# Pairing strands with a PB1 domain

The target is a PB1 domain-containing protein from the fish group Percomorphaceae: MHTAGMLASNGSIMDLDSELVKIKAHYRGDMLIADLAATVNFVELREEVRKMCSVAKQQPITLKWIDDEGDPCTISSQMELEEAFRIYNRTKRSGLLLHVFPSIPERPGMPCPGEDSE

The starting design is a minibinder of 73 residues: SIYIDILRDEGVRVLRAWRTRDPNIVVAVGRMPKLNPGARYIYVVIRPVIGGRDYYILRRYNYSERLLRRLLQ

Predicted structure:
Amino acid sequence: MHTAGMLASNGSIMDLDSELVKIKAHYRGDMLIADLAATVNFVELREEVRKMCSVAKQQPITLKWIDDEGDPCTISSQMELEEAFRIYNRTKRSGLLLHVFPSIPERPGMPCPGEDSE
Amino acid sequence: SIYIDILRDEGVRVLRAWRTRDPNIVVAVGRMPKLNPGARYIYVVIRPVIGGRDYYILRRYNYSERLLRRLLQ
Repeated sequence: MHTAGMLASNGSIMDLDSELVKIKAHYRGDMLIADLAATVNFVELREEVRKMCSVAKQQPITLKWIDDEGDPCTISSQMELEEAFRIYNRTKRSGLLLHVFPSIPERPGMPCPGEDSE
Repeated sequence: SIYIDILRDEGVRVLRAWRTRDPNIVVAVGRMPKLNPGARYIYVVIRPVIGGRDYYILRRYNYSERLLRRLLQ
């Protein structure tokens, strides 16, 4: 047994220092910075960012990043997150910079479908 | 310290840093040459008490002696 990963949630040994991804969340003029497990998925990432930004539990957020061509891109799925990680892992190693926006919730009872409230 | 490491990772040349009365808050003065090579800025690095995870907030202000004094009280 090499290093005991005390909190790995399941008791497994995990080398968190070599398997971390730095997340930089820009929200309302602040830069919020945390190291997350490199295995973080989109749902987990979005919830961690919401917590860091102190956004209300029910308040939706939109995550955007700037790709290597300078174009703004939204991260709204696991596949889009994986693409962002791949690009950052190949061209930028300091972390993934996310721009965080609170989404405006749809009013209850509006005719907009729930999934396409944007 | 972790606070100073965060600033340096963001490209800040730290000139001075102070711990405040709140052990979770560090104030620093530094330059950020890629942004404005001649300007000094005030940086506040905060480790929120209620976050539950180790994360940090970095804020930047234009340099002001009055602001610096207020932050260090």

The site centers on the target strand running from Asp30 to Leu36. Lys22 and Lys24 sit on another strand, and a nearby helix supplies Glu48, Lys51 and Met52, with Ser54 just beyond it. All the structures and binding effects described here come from computation, and none has been measured.

In the starting model, the binder's fourth strand pairs with the target, with backbone hydrogen bonds from Tyr56 to Ile33 and from Leu58 to Met31. The binder's Tyr55, Ile57 and Arg59 lay their side chains on the target's surface, while Asp9 and Glu10 reach from its first helix to the target's Lys24. Each variant is compared with its parent, the best design up to that point.

## Along the paired strand

The I57T variant's predicted grip on the target is far looser than the parent's. The binder's Ile57 rests against the target's Asp30 and Leu32, and with threonine there the model finds no reliable placement for the binder. Threonine keeps the branched shape that suits a strand but is smaller and more polar, so it may cover Leu32 too poorly in this setting.

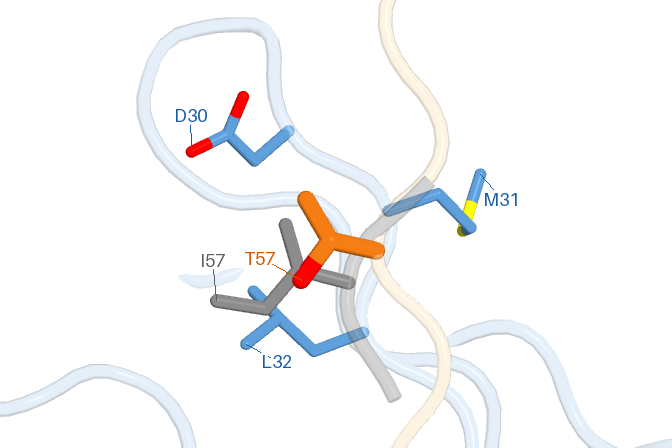
I57T beside the target's Asp30, Met31 and Leu32, with the old side chain in gray, the new one in orange and target residues in blue. Dashes in these pictures mark polar contacts in a single prediction; the discussion ignores those that don't recur across predictions.

Next, the starting binder is changed by Y55R, and what follows is a predicted impairment of binding. Tyr55 lies across the target's Leu32, Ala34 and Met52 and hydrogen bonds to the Met52 backbone. The arginine variant has no convincing docked position. A flexible, charged side chain is probably a poor substitute for a flat ring on this greasy patch.

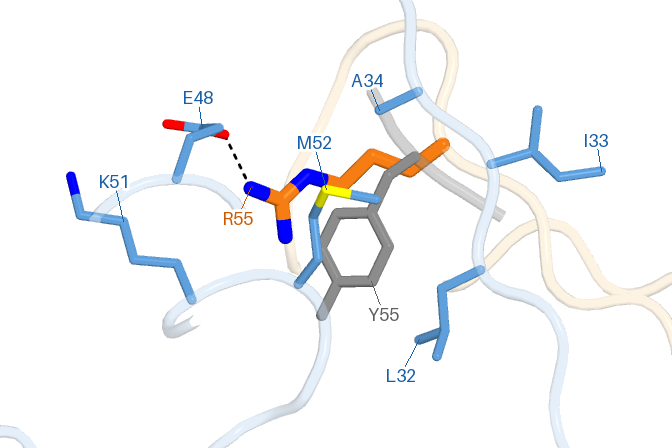
Y55R among target residues including Leu32, Ala34 and Met52.

When you put D54L, L58V and R59E into the binder, predicted affinity falls sharply. In the parent, Asp54 only grazes the target's Ala34, Leu58 pairs with Met31, and Arg59 forms a salt bridge with Asp30. Glutamate at 59 would set one negative charge against another, a plausible source of trouble. But the variant's placement is uncertain, and the mutations can't be judged separately.

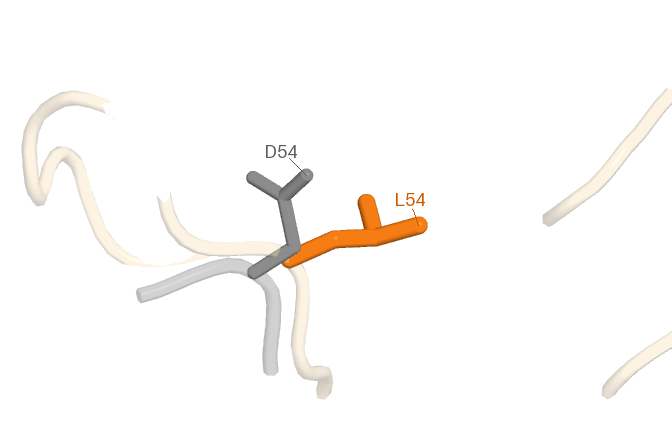
D54L, with the variant overlaid on the parent's pose and no target residue near enough to draw.

Given I6Q, R53N and I57V, the binder will likely bind much worse. Its Ile6 brushes the target's Ile33, and its Arg53 just reaches Glu48. The mutations make position 6 polar, remove the charge at 53 and shorten the side chain over the target's Leu32. Any of these could explain why the complex is no longer modelled with confidence.

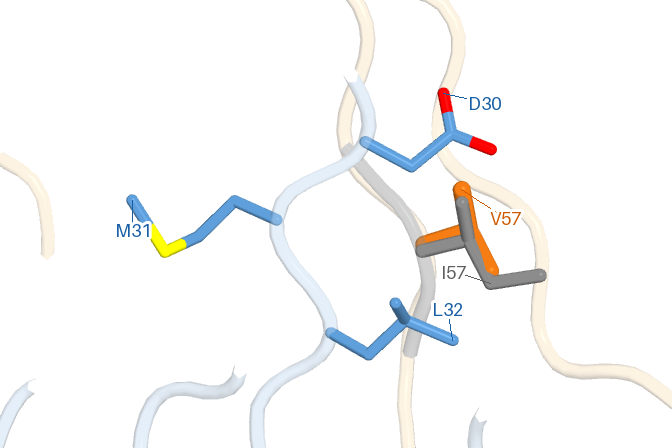
I57V next to the target's Asp30, Met31 and Leu32.

When E10Q, I57V and L58S are introduced into the parent, predicted binding declines steeply. Glutamine cannot keep Glu10's salt bridge with the target's Lys24, and valine again offers Leu32 less surface. Serine could still make Leu58's backbone bond to Met31, but may support the strand less well. No dependable pose emerges to tell these effects apart, and the starting design remains the parent.

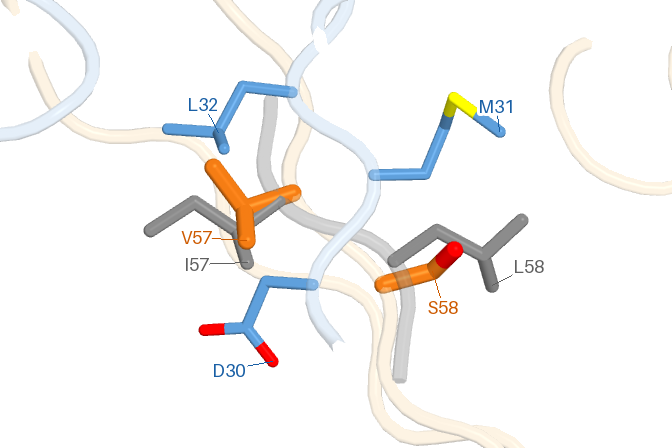
I57V and L58S overlaid on the parent's pose, near the target's Asp30, Met31 and Leu32.

## Facing the target's helix

The P48R variant's modelled grip is tighter than before, and it becomes the parent. Pro48, on the binder's third strand, has no consistent contact with the target, and the arginine only skims the target's Ser54. Meanwhile, the binder's Arg53 gains packing against the target's Leu36. The benefit may be partly indirect: proline restricts the backbone and lacks an amide hydrogen, so replacing it could let the neighboring strands settle differently.

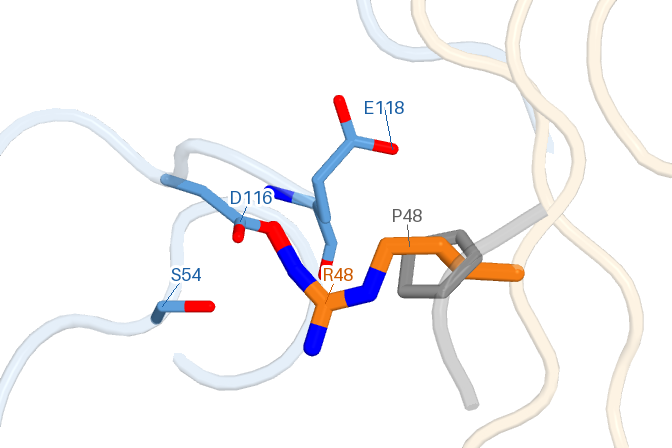
P48R with the target's Ser54, Asp116 and Glu118.

This parent is changed by D9H, R53N and Y55W, and the predicted result is a severe impairment. Its Asp9 engages the target's Lys24 and Ser94, while Arg53 bonds to the Asp35 backbone, leans on Leu36 and forms a salt bridge with Glu48. The mutations remove both charges and put a bulkier ring over the target's Leu32, Ala34 and Met52. With no trustworthy pose, the blame can't be divided.

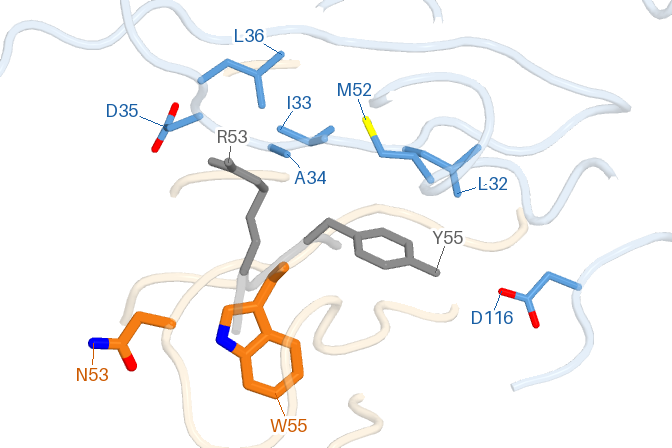
Y55W and R53N overlaid on the parent's pose, with target residues including Leu32, Ala34, Asp35, Leu36 and Met52.

Put R48E and R53Q into the binder, and computed affinity drops a long way. Glutamate at 48 loses the light touch on the target's Ser54. Gln53 keeps the hydrogen bond to the Asp35 backbone but gives up the Leu36 packing and the salt bridge to the target's Glu48. Both mutations strip positive charge from the binder near an acidic part of the target, which may be the shared cost.

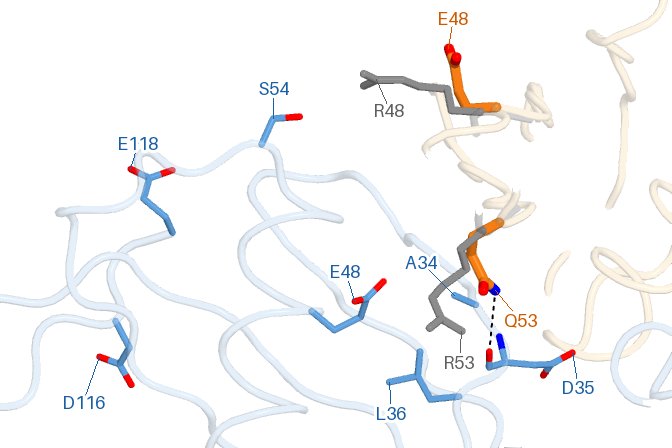
R53Q and R48E with target residues including Asp35, Leu36, Glu48 and Ser54.

If the binder is given R53K, Y56M and I57T, it is expected to bind better, and all three carry forward. Lys53 retains the salt bridge to the target's Glu48, though not the contacts with Asp35 and Leu36. Met56 preserves the backbone pairing with Ile33, and Thr57 sits on Asp30 and Leu32 as isoleucine did. Elsewhere, the binder's Arg48 now hydrogen bonds to the target's Ser54 and Met52 backbone, and Tyr55 gains contact with Lys51.

No single mutation can claim the gain. Still, I57T was very costly on its own in the starting design, so its effect appears to depend on its surroundings. Firmer contact with the target's helix may make the smaller side chain affordable.

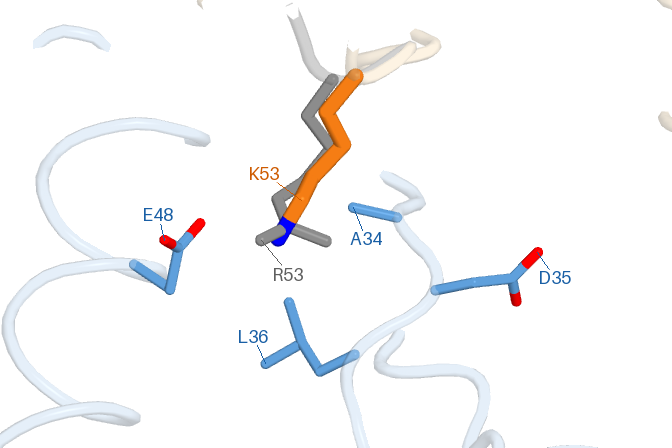
R53K near the target's Ala34, Asp35, Leu36 and Glu48.

When D9Y, R48A and M56Y go into the new parent, predicted binding declines heavily. Here Asp9 only brushes the target's Lys22, and tyrosine at 56 has already paired with Ile33 in earlier designs. That makes R48A the natural suspect, since alanine cannot reproduce arginine's hydrogen bonds to Ser54 and the backbone of Lys51 and Met52. The variant doesn't dock convincingly, however, and the other mutations may contribute.

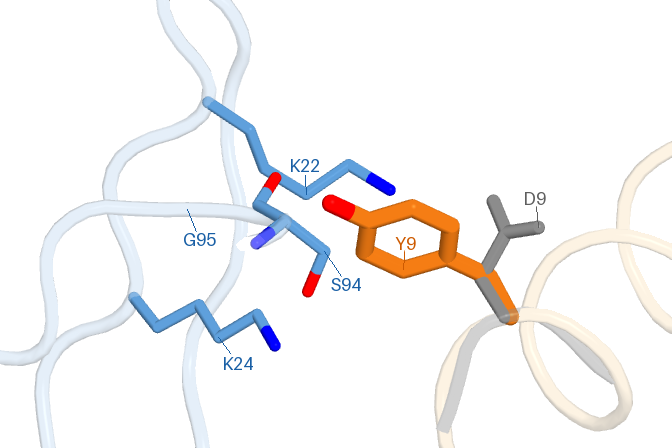
D9Y overlaid on the parent's pose, beside the target's Lys22, Lys24, Ser94 and Gly95.

The variant with K53S and M56R has a looser predicted grip than its parent. Arg56 keeps the backbone pairing, packs against the target's Ile33 and adds a salt bridge to Asp35. Ser53, though, scarcely reaches the target's Glu48, where lysine made a salt bridge. The lost charge pair may matter more than the new one, or arginine may carry a cost of its own.

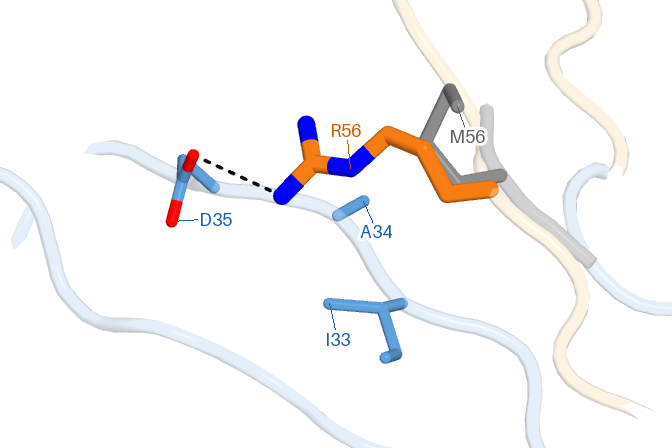
M56R with the target's Ile33, Ala34 and Asp35.

## The binder's helices

The binder is changed by Y3F and L67E. What follows is a predicted enhancement of binding, and both mutations are kept. Position 3 loses a hydroxyl in the first helix, and position 67 trades a hydrophobic side chain for an acid in the second. Neither makes a lasting contact with the target before or after, so the contacts don't explain the gain.

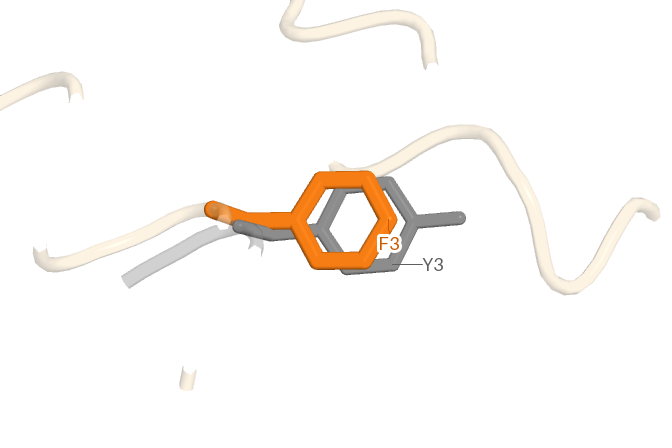
Y3F, with no target residue close enough to be drawn.

## Around the target's Lys51 and Met52

When you put R48L and L58Y into the binder, predicted affinity falls markedly. Leucine cannot donate the hydrogen bonds that Arg48 makes to the target's Lys51, Met52 and Ser54. Tyrosine also adds bulk at position 58, where the binder's backbone pairs with Met31. The resulting pose is unreliable, and either change could be responsible.

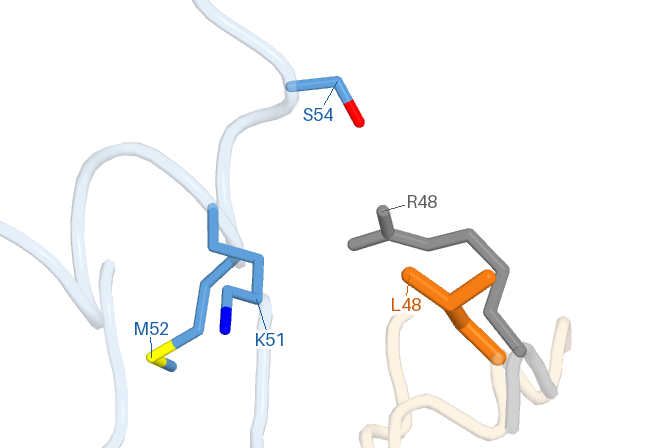
R48L overlaid on the parent's pose, near the target's Lys51, Met52 and Ser54.

Given R48E alone, the binder will likely bind far worse. Glutamate makes no stable contact with the target, the binder's Tyr55 loses its packing on Lys51, and Asp9 switches its salt bridge from Lys22 to Lys24. This variant isolates position 48. Backbone carbonyls at the end of a helix welcome a positively charged hydrogen bond donor, so arginine probably anchors the binder there in a way an acid cannot.

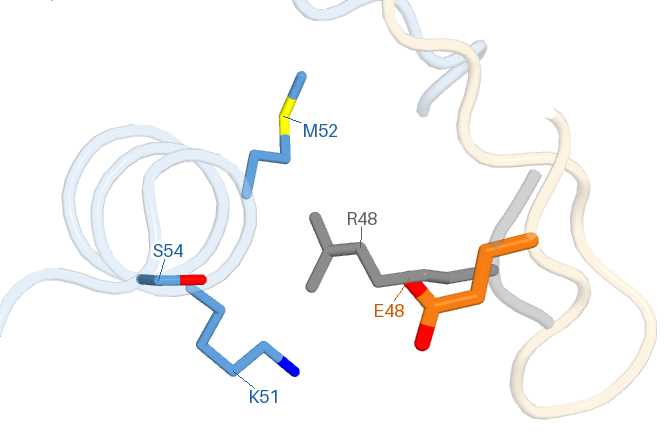
R48E beside the target's Lys51, Met52 and Ser54.

When Y55F is introduced into the parent, modelled binding declines. Phenylalanine covers the target's Ala34, Lys51 and Met52 just as tyrosine does, but the hydrogen bond to the target's Glu48 disappears. The side chains differ only by a hydroxyl, which suggests that this position benefits from a polar tip as well as a ring.

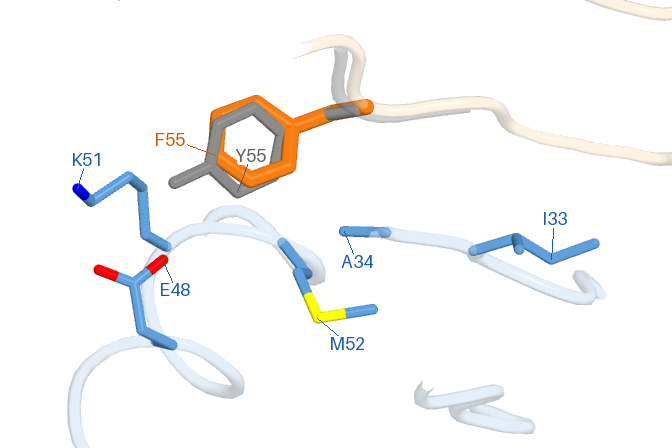
Y55F among the target's Ile33, Ala34, Glu48, Lys51 and Met52.

## Over the target's Ile33

The M56W variant's predicted grip is tighter than before, and it takes over as parent. Met56 contributes a backbone hydrogen bond to the target's Ile33, and tryptophan keeps it while also laying its side chain on that residue. The binder's Ile6 loses its own contact with Ile33. The broad indole ring seems to cover this hydrophobic spot well enough to repay that loss.

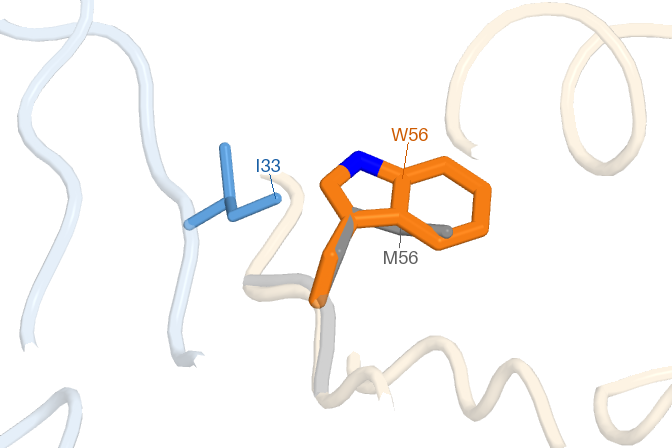
M56W against the target's Ile33.

The binder is then changed by W56Y, restoring the starting residue, and predicted binding suffers. Tyrosine maintains the backbone pairing but no longer packs on the target's Ile33. The binder's Glu10 also loses contact with Ile33, Asp9 loses its salt bridge to Lys22, and Arg48 loses its bond to the Lys51 backbone. Being aromatic is apparently not enough, and the larger ring may help seat the wider interface.

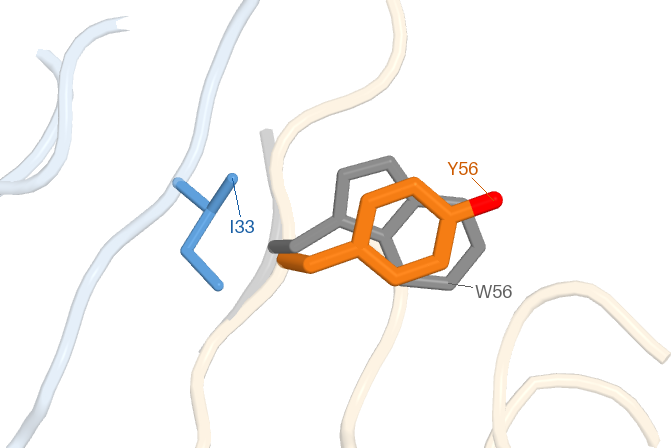
W56Y beside the target's Ile33.

## What the target wants

The best design overall is the M56W variant, which differs from the start by Y3F, P48R, R53K, Y56W, I57T and L67E. It has a confidently modelled interface and is predicted to bind far better than the starting design.

Its sequence is: SIFIDILRDEGVRVLRAWRTRDPNIVVAVGRMPKLNPGARYIYVVIRRVIGGKDYWTLRRYNYSERELRRLLQ

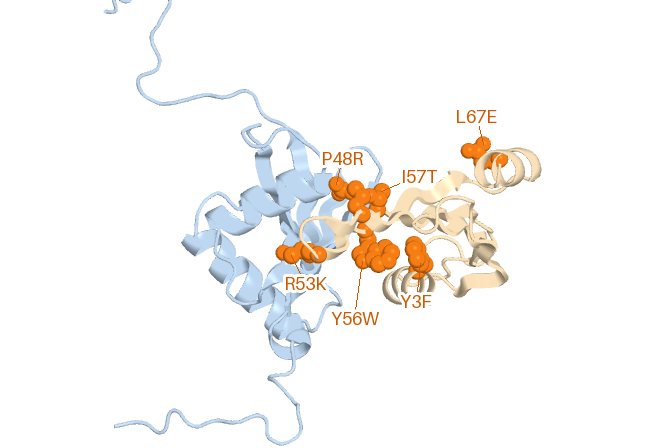
The final complex, with the target in pale blue, the binder in pale orange and the side chains that differ from the start as orange spheres.

The predictions favor a binder strand that pairs with the target's Met31 and Ile33 through positions 58 and 56. Tryptophan at 56 does better than methionine or tyrosine, apparently by covering Ile33. Tyrosine at 55 suits the patch around the target's Ala34, Lys51 and Met52 while offering a hydroxyl to Glu48. Position 57 lies over the target's Asp30 and Leu32, where isoleucine serves and threonine is tolerated only alongside other changes.

Around that strand, the models favor arginine at binder position 48 to hydrogen bond with the end of the target's helix. The better designs also keep a long, positive side chain at 53 for the target's Glu48, Arg59 for Asp30, and the acidic Asp9 and Glu10 for Lys22 and Lys24. The support for those charge pairs is softer, because they were only changed together with other residues.

The clearest things to avoid, by these predictions, are an acid at binder position 48, the loss of either the ring or the hydroxyl at 55, and trimming position 57 while the rest of the interface stays as it began.